# Mutating an antibody Fv against peptidase inhibitor I78

The target was peptidase inhibitor I78 from *Brevundimonas*.

Target sequence: MNPTADLCRAGEMQWLVGKPKTEIPVPVDVVSRRVTCTTCPVTEDYSPTRLNIFFNEQTSVVEQVRCG

Starting Fv, numbered sequentially along each chain: VH: QVQLVQSGAEVKKPGSSVKVSCKASGGTFSRHYYHWVRQAPGQGLEWMGEIFPVLDEIDYNQRFKGRVTITADESTSTAYMELSSLRSEDTAVYYCARPPNTAASDENTIWGQGTLVTVSS VL: DIVMTQTPLSLSVTPGQPASISCRSSQSLLHDDGNTYLHWYLQKPGQSPQLLIYEVSNRASGVPDRFSGSGSGTDFTLKISRVEAEDVGVYYCMQVSNKTITFGQGTKLEIK

Backbone model:
């Protein structure tokens, strides 16, 4: 049995791609979100319910939204 | 300019419920977190909970023990907070608030004007 | 779970004099991302709270430079270098962590 893909609901957050990083919502549950640059180091742990939002360090524009 | 406009003051009896509305204008309603905060007369601020409408993601302050229900209606750009089993201690001004969207932002939290709820017998 | 303690709870200040407000948390507010989500709000009489300082030391837009914030870990301070009449109100520290928001009790500032 495969688990349901997109457990962090990244699909519903794709509207962030192409937006300035200043438009990224900040949750009270800070561990459910990881906001960092596309070239910045991230931990090797995988969390299927954590939303990752990657912005370009030079442009400050969001480039990718995915679970992990 | 984004504004949060709340419903008017209410007088309630103990044991009843109140539902306060918070209408957002001038922005993308569902893409922000909306919080509810109350302030009893002469007292400090108390956080009640938050909702993120795009994901229907809701968090509550556990001290309210299931008496609070927070909802949102995207079609009307309105957030709601319902408090049940009212007690005299629930007399307070209830605020909705929209914090800045990013931790790196220097933007201000946008507050509604507040809704006075008076619980008296 | 996190308790925020402000001192003093009341402060009476002569105009032009400095003021200092302390905020202590029951546990460290340093997050794994290296950030500390500790903010200061002012609620002027009859108004909604307004943001003064975000993330410990950053002044919000339009806030005069006589306001400054500092601290780390569990100890945080708001300073007003020269108090003016418009600064009256209740000052709150606020933290965001662990699925919750917690306010300090508030510090009422008055002009004497």
């Amino acid at each position: 049995m495969n688990p349901t893909a997109d457990l962090c609901r990244a699909g519903e957050m794709q509207w962030l791609v192409g937006k300035p990083k200043t438009e990224i919502p900040v949750p009270v549950d800070v561990v459910s979100r990881r906001v960092t640059c596309t070239t910045c180091p991230v931990t090797e742990d995988y969390s299927p319910t954590r939303l990752n939002i990657f912005f370009n360090e030079q442009t400050s524009v969001v480039e990718q939204v995915r679970c992990g | 300019q984004v504004q949060l406009v709340q419903s008017g003051a209410e007088v309630k009896k103990p044991g009843s419920s109140v539902k306060v509305s918070c209408k957002a204008s001038g922005g993308t309603f569902s893409r922000h977190y909306y919080h509810w905060v109350r302030q009893a007369p002469g007292q400090g601020l108390e956080w009640m909970g938050e909702i993120f409408p795009v994901l229907d993601e809701i968090d509550y302050n556990q001290r309210f023990k299931g008496r609070v229900t927070i909802t949102a209606d995207e079609s009307t750009s309105t957030a709601y907070m319902e408090l049940s089993s009212l007690r005299s201690e629930d007399t307070a001004v209830y605020y909705c608030a929209r914090p800045p969207n990013t931790a790196a932002s220097d933007e201000n939290t946008i507050w509604g004007q507040g809704t006075l709820v008076t619980v008296s017998s | 779970d996190i308790v925020m303690t402000q001192t003093p709870l009341s402060l009476s200040v002569t105009p032009g004099q400095p003021a200092s407000i302390s905020c202590r948390s029951s546990q460290s507010l340093l997050h794994d991302d290296g950030n500390t989500y500790l903010h200061w709000y002012l609620q002027k009489p009859g108004q909604s709270p307004q943001l003064l300082i975000y993330e410990v030391s950053n002044r919000a837009s339009g806030v005069p430079d006589r306001f400054s914030g500092s601290g780390s870990g569990t100890d945080f301070t708001l300073k007003i270098s020269r108090v003016e009449a418009e600064d009256v109100g209740v000052y709150y520290c606020m933290q965001v962590s662990n699925k919750t928001i917690t306010f300090g009790q508030g510090t009422k500032l008055e002009i004497k």

All structures and effects were predicted by computation, with nothing measured in the laboratory.

## CDR-H3 and CDR-H1

Round 1. Per the model, VH p.Glu107Ser probably enhanced recognition of the target. Neither side chain at this CDR-H3 position made a lasting target contact, and VH Asn101 lost its main-chain hydrogen bond with target Val26, so the contacts did not explain the gain. The variant became the template, the best design so far and the basis for the next mutation.

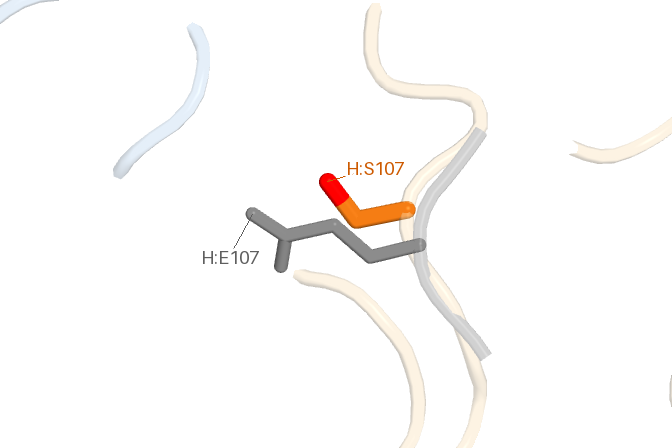
VH p.Glu107Ser, with the old side chain gray and the new one orange; target residues, blue in other close-ups, are too distant to appear. Dashes in these pictures mark polar contacts in a single prediction; some don't hold up in repeat predictions, and the text doesn't count them.

Round 2. The modeled complex suggested that VH p.Tyr33Val tightened binding relative to the template. In CDR-H1, the tyrosine had lain against target Pro25, Val26 and Pro27 and hydrogen-bonded to target Arg33. Valine kept only the Pro27 contact, but VH Glu50 and Phe52 now reached that proline too. The smaller side chain may have let its neighbors settle closer to the target loop. The mutation was carried forward.

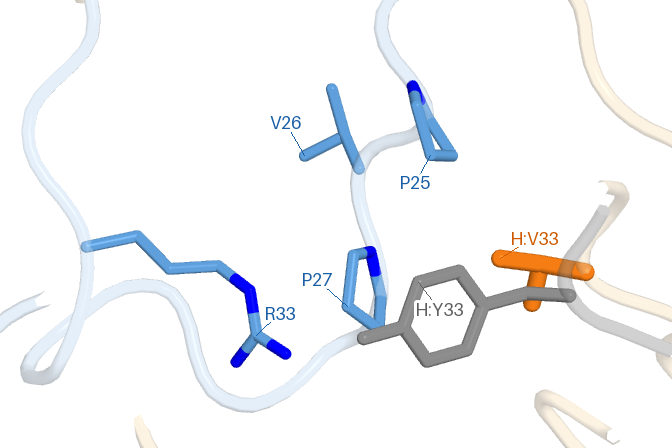
VH p.Tyr33Val beside target Pro25, Val26, Pro27 and Arg33.

Round 3. The predicted effect of VH p.Thr102Phe was stronger binding. In the template, this CDR-H3 threonine had touched target Val26. Phenylalanine instead nestled among target Lys21, Ile24, Val35 and Phe55, and formed a main-chain hydrogen bond with Ile24. Those side chains, including the hydrocarbon stem of the lysine, offered a nonpolar patch that an aromatic ring could plausibly shield from water. The mutation joined the template.

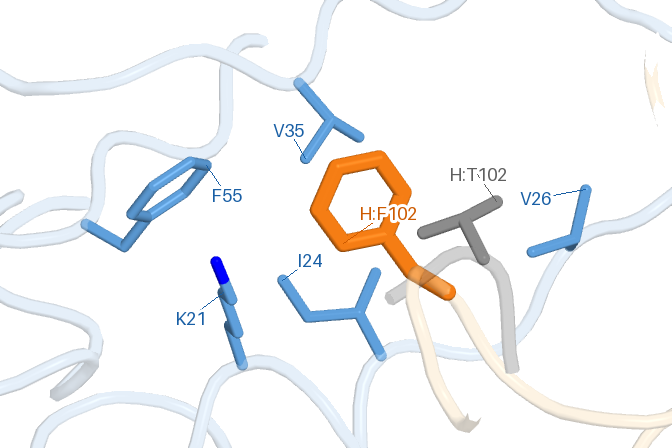
VH p.Thr102Phe with target Lys21, Ile24, Val26, Val35 and Phe55.

## CDR-L3 and CDR-H3

Round 4. VL p.Lys99Ala yielded a binder expected to grip the target about as firmly as the template. The CDR-L3 lysine had formed a salt bridge with target Asp29, whereas alanine merely touched that residue. The ion pair apparently contributed little, as often happens when water competes for both charges. The template was unchanged.

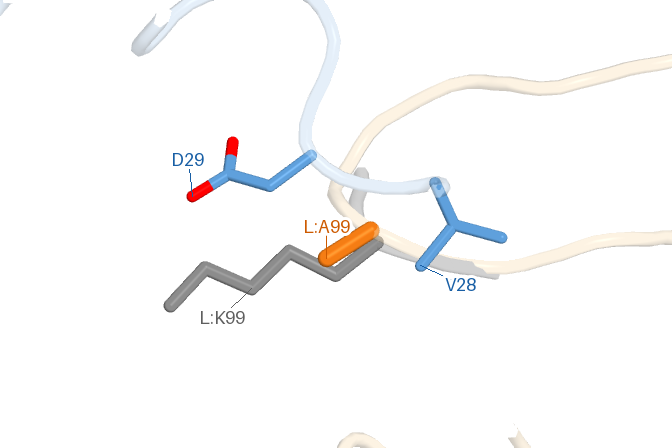
VL p.Lys99Ala near target Val28 and Asp29.

Round 5. After VH p.Asn101Phe, predicted affinity was on a par with the template. The CDR-H3 asparagine had contacted target Thr22, Glu23 and Ile24 and hydrogen-bonded to the Thr22 backbone. Phenylalanine gave up that bond but extended the packing to target Pro25. Meanwhile, VL His31 and Asp33 gained hydrogen bonds to the backbones of target Val30 and Val35, respectively. Gains and losses may have canceled, and the mutation was not kept.

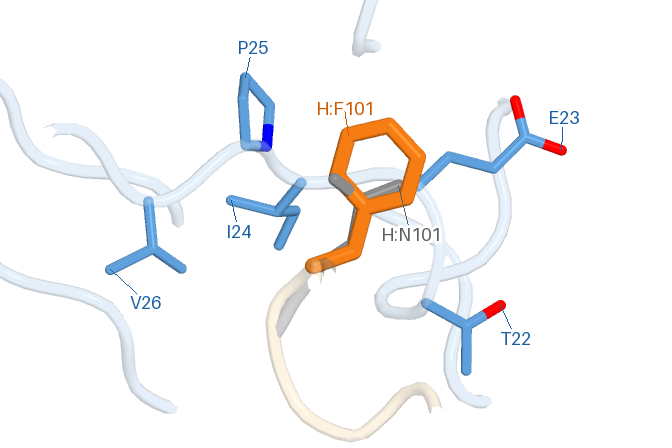
VH p.Asn101Phe along target Thr22 to Val26.

Round 6. VL p.Lys99Gly seemed to leave computed affinity about where it was. Removing the side chain eliminated both the packing and the salt bridge with target Asp29. Glycine made a main-chain hydrogen bond with target Val28, and VL Asp33 engaged target Arg34 and Val35. Together with the alanine variant, this suggested that the lysine side chain was dispensable, although the template retained it.

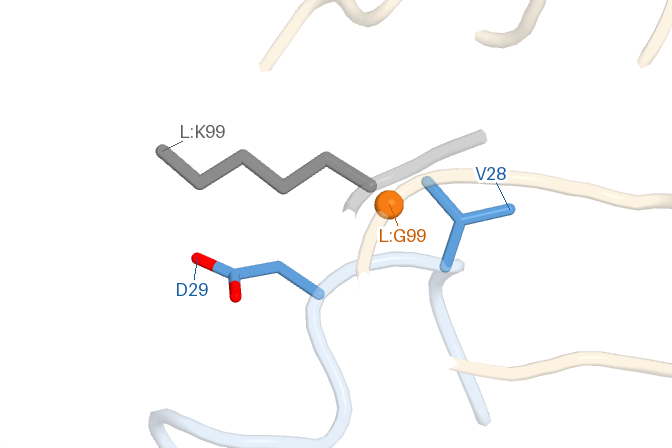
VL p.Lys99Gly near target Val28 and Asp29.

Round 7. According to the model, VH p.Phe102Tyr probably left recognition intact. Tyrosine reproduced the contacts with target Lys21, Ile24, Val35 and Phe55, including the main-chain bond, while VH Ala104 came to touch target Thr22. The ring appeared to be the useful feature, with the hydroxyl simply tolerated. Phenylalanine stayed.

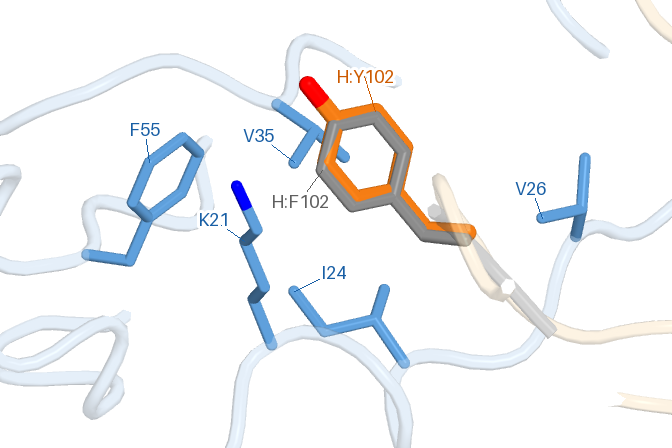
VH p.Phe102Tyr with target Lys21, Ile24, Val35 and Phe55.

Round 8. The modeled complex indicated that VH p.Ala103Ser did not appreciably change binding. Alanine had only grazed target Lys21 and Thr22, and serine rested more fully against Lys21. So small an addition to CDR-H3 presumably buried little extra surface, and it was not adopted.

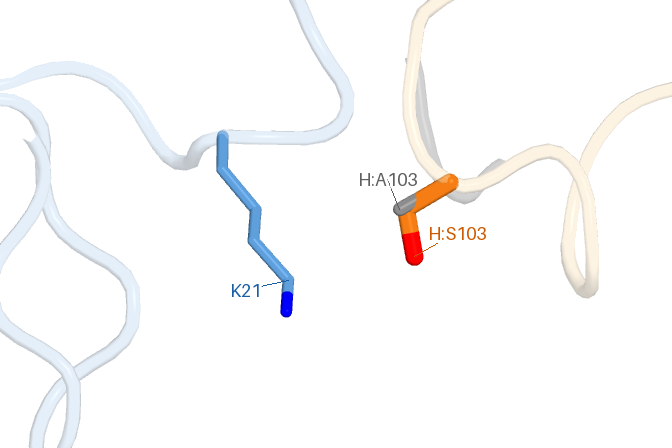
VH p.Ala103Ser beside target Lys21.

## CDR-H2 and CDR-H3

Round 9. The expected effect of VH p.Leu55Trp was weaker binding. The CDR-H2 leucine had sat against target Arg9 and the helical residues Glu12 and Met13, with its backbone hydrogen-bonded to Arg9. Tryptophan kept these contacts, reached target Leu51 and added a bond to the Arg9 backbone. VL Asp33 and Asn35 also gained bonds to the backbone of target Val35, but VH Glu57 lost its salt bridge with target Arg33. The bulky indole may have shifted the Fv into a poorer overall fit, and leucine was retained.

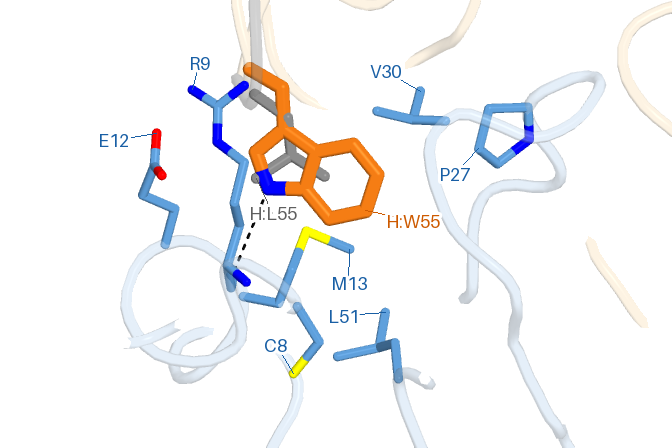
VH p.Leu55Trp with target Arg9, Glu12, Met13 and Leu51.

Round 10. VH p.Ala103Trp gave a binder predicted to hold the target less firmly than the template. Where alanine had made only glancing contact, tryptophan pressed against target Lys21, Val35 and Phe55, while VH Phe102 lost touch with target Phe55. The adjacent aromatic side chains probably competed for the same patch, a problem the small serine had not posed. Alanine remained.

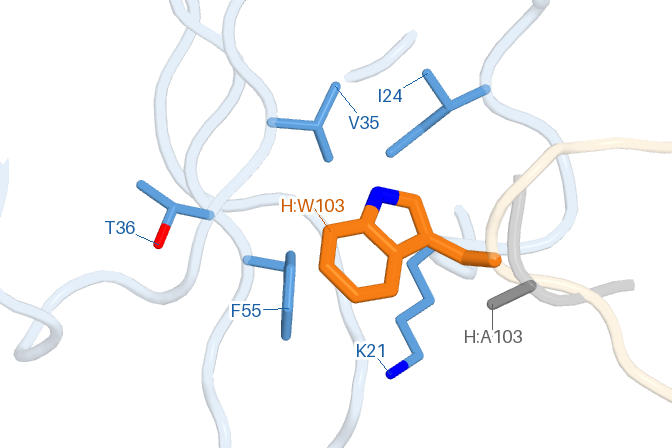
VH p.Ala103Trp with target Lys21, Ile24, Val35 and Phe55.

Round 11. After VH p.Phe102Met, the binder showed a loss in computed affinity. Methionine preserved the main-chain bond with target Ile24 and contacted target Ile24, Val26 and Val35, but no longer reached Lys21 or Phe55. Hydrophobicity alone seemed insufficient, perhaps because a flexible chain covered the patch less well than a flat ring. The mutation was set aside.

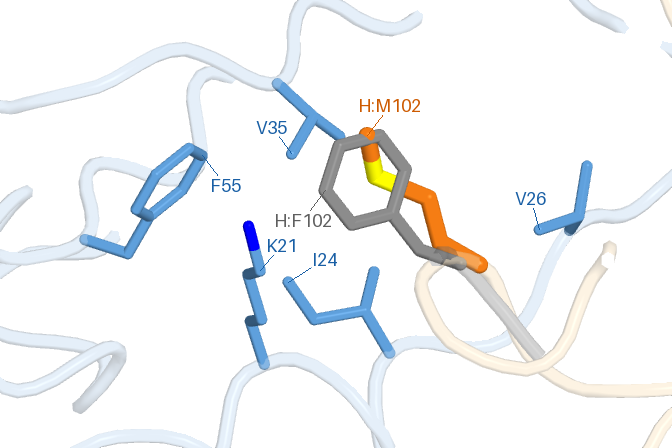
VH p.Phe102Met with target Lys21, Ile24, Val26, Val35 and Phe55.

Round 12. VH p.Phe102Ser appeared to leave predicted affinity lower. Serine lost the ring's contacts and touched target Thr22 instead, with the main-chain bond moving there from target Ile24. The hydrogen bond of VH Asn101 also moved, from the backbone of target Thr22 to that of Glu23. These rearranged bonds probably could not compensate for uncovering the nonpolar patch. The template kept phenylalanine.

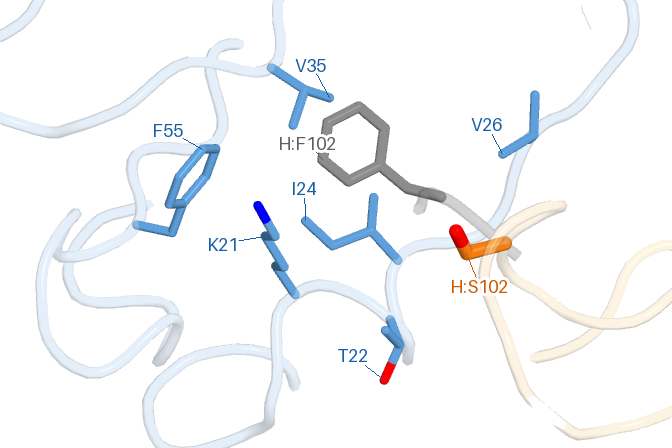
VH p.Phe102Ser with target Lys21, Thr22, Ile24, Val35 and Phe55.

Round 13. Per the model, VH p.Phe52Asp probably impaired recognition severely. The CDR-H2 ring had covered target Met13, Pro25 and Pro27. Aspartate exchanged this packing for a salt bridge with target Arg33, while VH Glu57 switched from that arginine to target Arg9 and VH Arg31 paired with target Glu23. The new ion pairs apparently fell far short of repaying the cost of replacing nonpolar contact with a charge. The mutation was discarded.

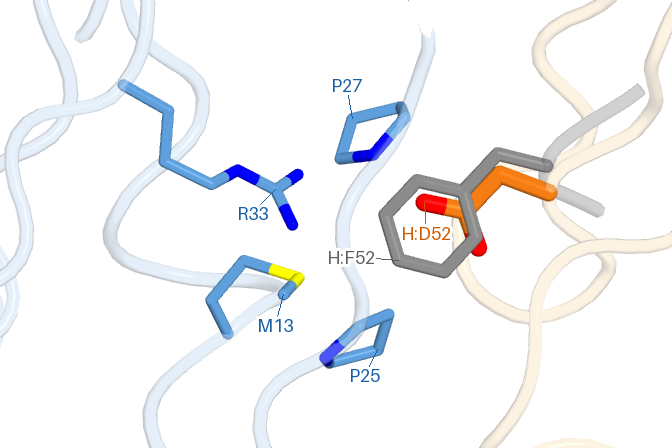
VH p.Phe52Asp with target Met13, Pro25, Pro27 and Arg33.

Round 14. The modeled complex suggested that VH p.Leu55Phe loosened binding. Phenylalanine made the same contacts as leucine with target Arg9, Glu12 and Met13, so these offered no explanation. Taken with the tryptophan result, the outcome hinted that this site suited a branched aliphatic side chain better than an aromatic one. Leucine stayed.

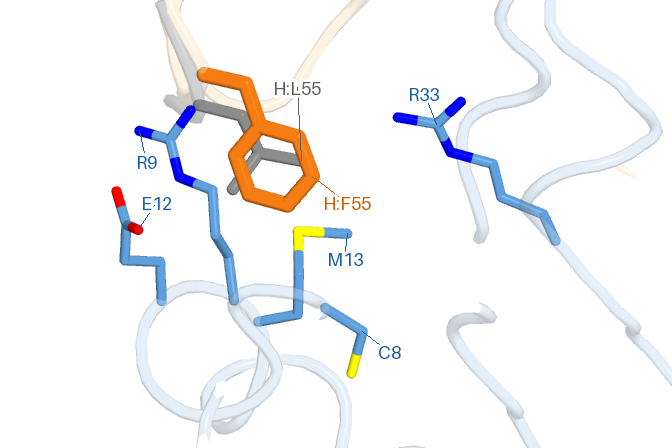
VH p.Leu55Phe near target Arg9, Glu12 and Met13.

## The VL loops and CDR-H2

Round 15. The computed effect of VL p.Ile101Leu was stronger binding. The CDR-L3 isoleucine had rested on target Val28, which leucine only brushed. In CDR-L1, VL Asp33 gained contact with target Arg34, and both VL Asp33 and Asn35 bonded to the backbone of target Val35. The altered branching may have let VL seat more favorably. However, the same contacts had accompanied a loss in round 9, so they were at most a partial explanation. The mutation entered the template.

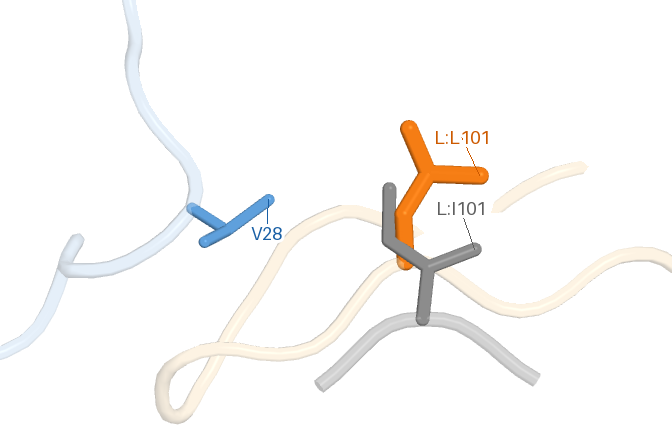
VL p.Ile101Leu beside target Val28.

Round 16. VH p.Phe52Leu produced a binder predicted to grip about as firmly as the updated template. Leucine maintained contact with target Pro25 but not Met13 or Pro27, while VL Asp33 added packing against target Val35. Compared with the aspartate result, this implied that nonpolar character mattered more here than aromaticity. The mutation was not carried forward.

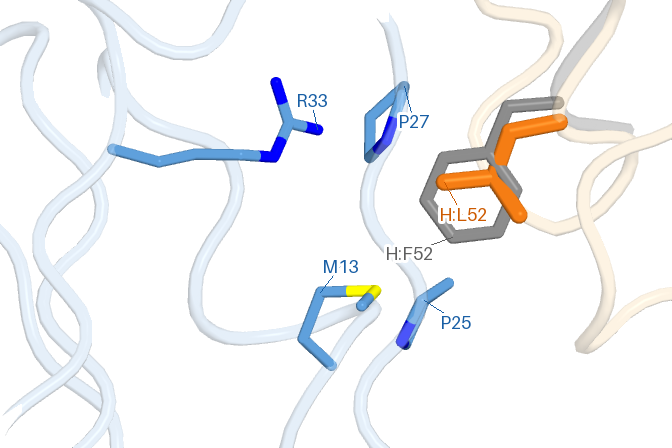
VH p.Phe52Leu with target Met13, Pro25, Pro27 and Arg33.

## The whole interface

The best design combined VH p.Tyr33Val/p.Thr102Phe/p.Glu107Ser with VL p.Ile101Leu. It was predicted to bind far better than the starting Fv, and its interface was modeled with confidence.

Its sequence: VH: QVQLVQSGAEVKKPGSSVKVSCKASGGTFSRHVYHWVRQAPGQGLEWMGEIFPVLDEIDYNQRFKGRVTITADESTSTAYMELSSLRSEDTAVYYCARPPNFAASDSNTIWGQGTLVTVSS VL: DIVMTQTPLSLSVTPGQPASISCRSSQSLLHDDGNTYLHWYLQKPGQSPQLLIYEVSNRASGVPDRFSGSGSGTDFTLKISRVEAEDVGVYYCMQVSNKTLTFGQGTKLEIK

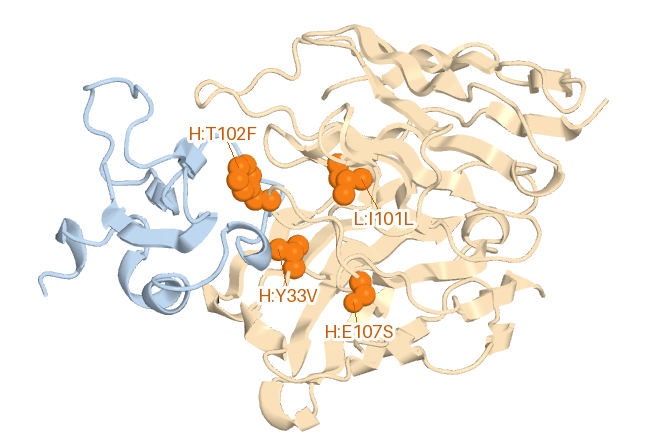
The final complex, with the target pale blue, the Fv pale orange and side chains that differ from the start as orange spheres.

The predictions favored an interface carried by well-fitted nonpolar side chains. They preferred phenylalanine or tyrosine at VH 102, against target Lys21, Ile24, Val35 and Phe55, with a small neighbor such as alanine or serine at VH 103. In CDR-H2, they favored phenylalanine or leucine at VH 52, over target Pro25, and leucine at VH 55, beside target Arg9, Glu12 and Met13. Near target Pro27 and Val28, valine outperformed tyrosine at VH 33 and leucine outperformed isoleucine at VL 101. Serine was preferred to glutamate at VH 107 despite having no steady contact, while VH 101 and VL 99 tolerated the replacements tried.

The choices to avoid, on these predictions, were aspartate at VH 52 above all, along with aromatic rings at VH 55, methionine or serine at VH 102, and tryptophan at VH 103. Additional contacts or salt bridges did not reliably raise predicted affinity; matching each side chain's size and polarity to its patch of the target appeared to matter more.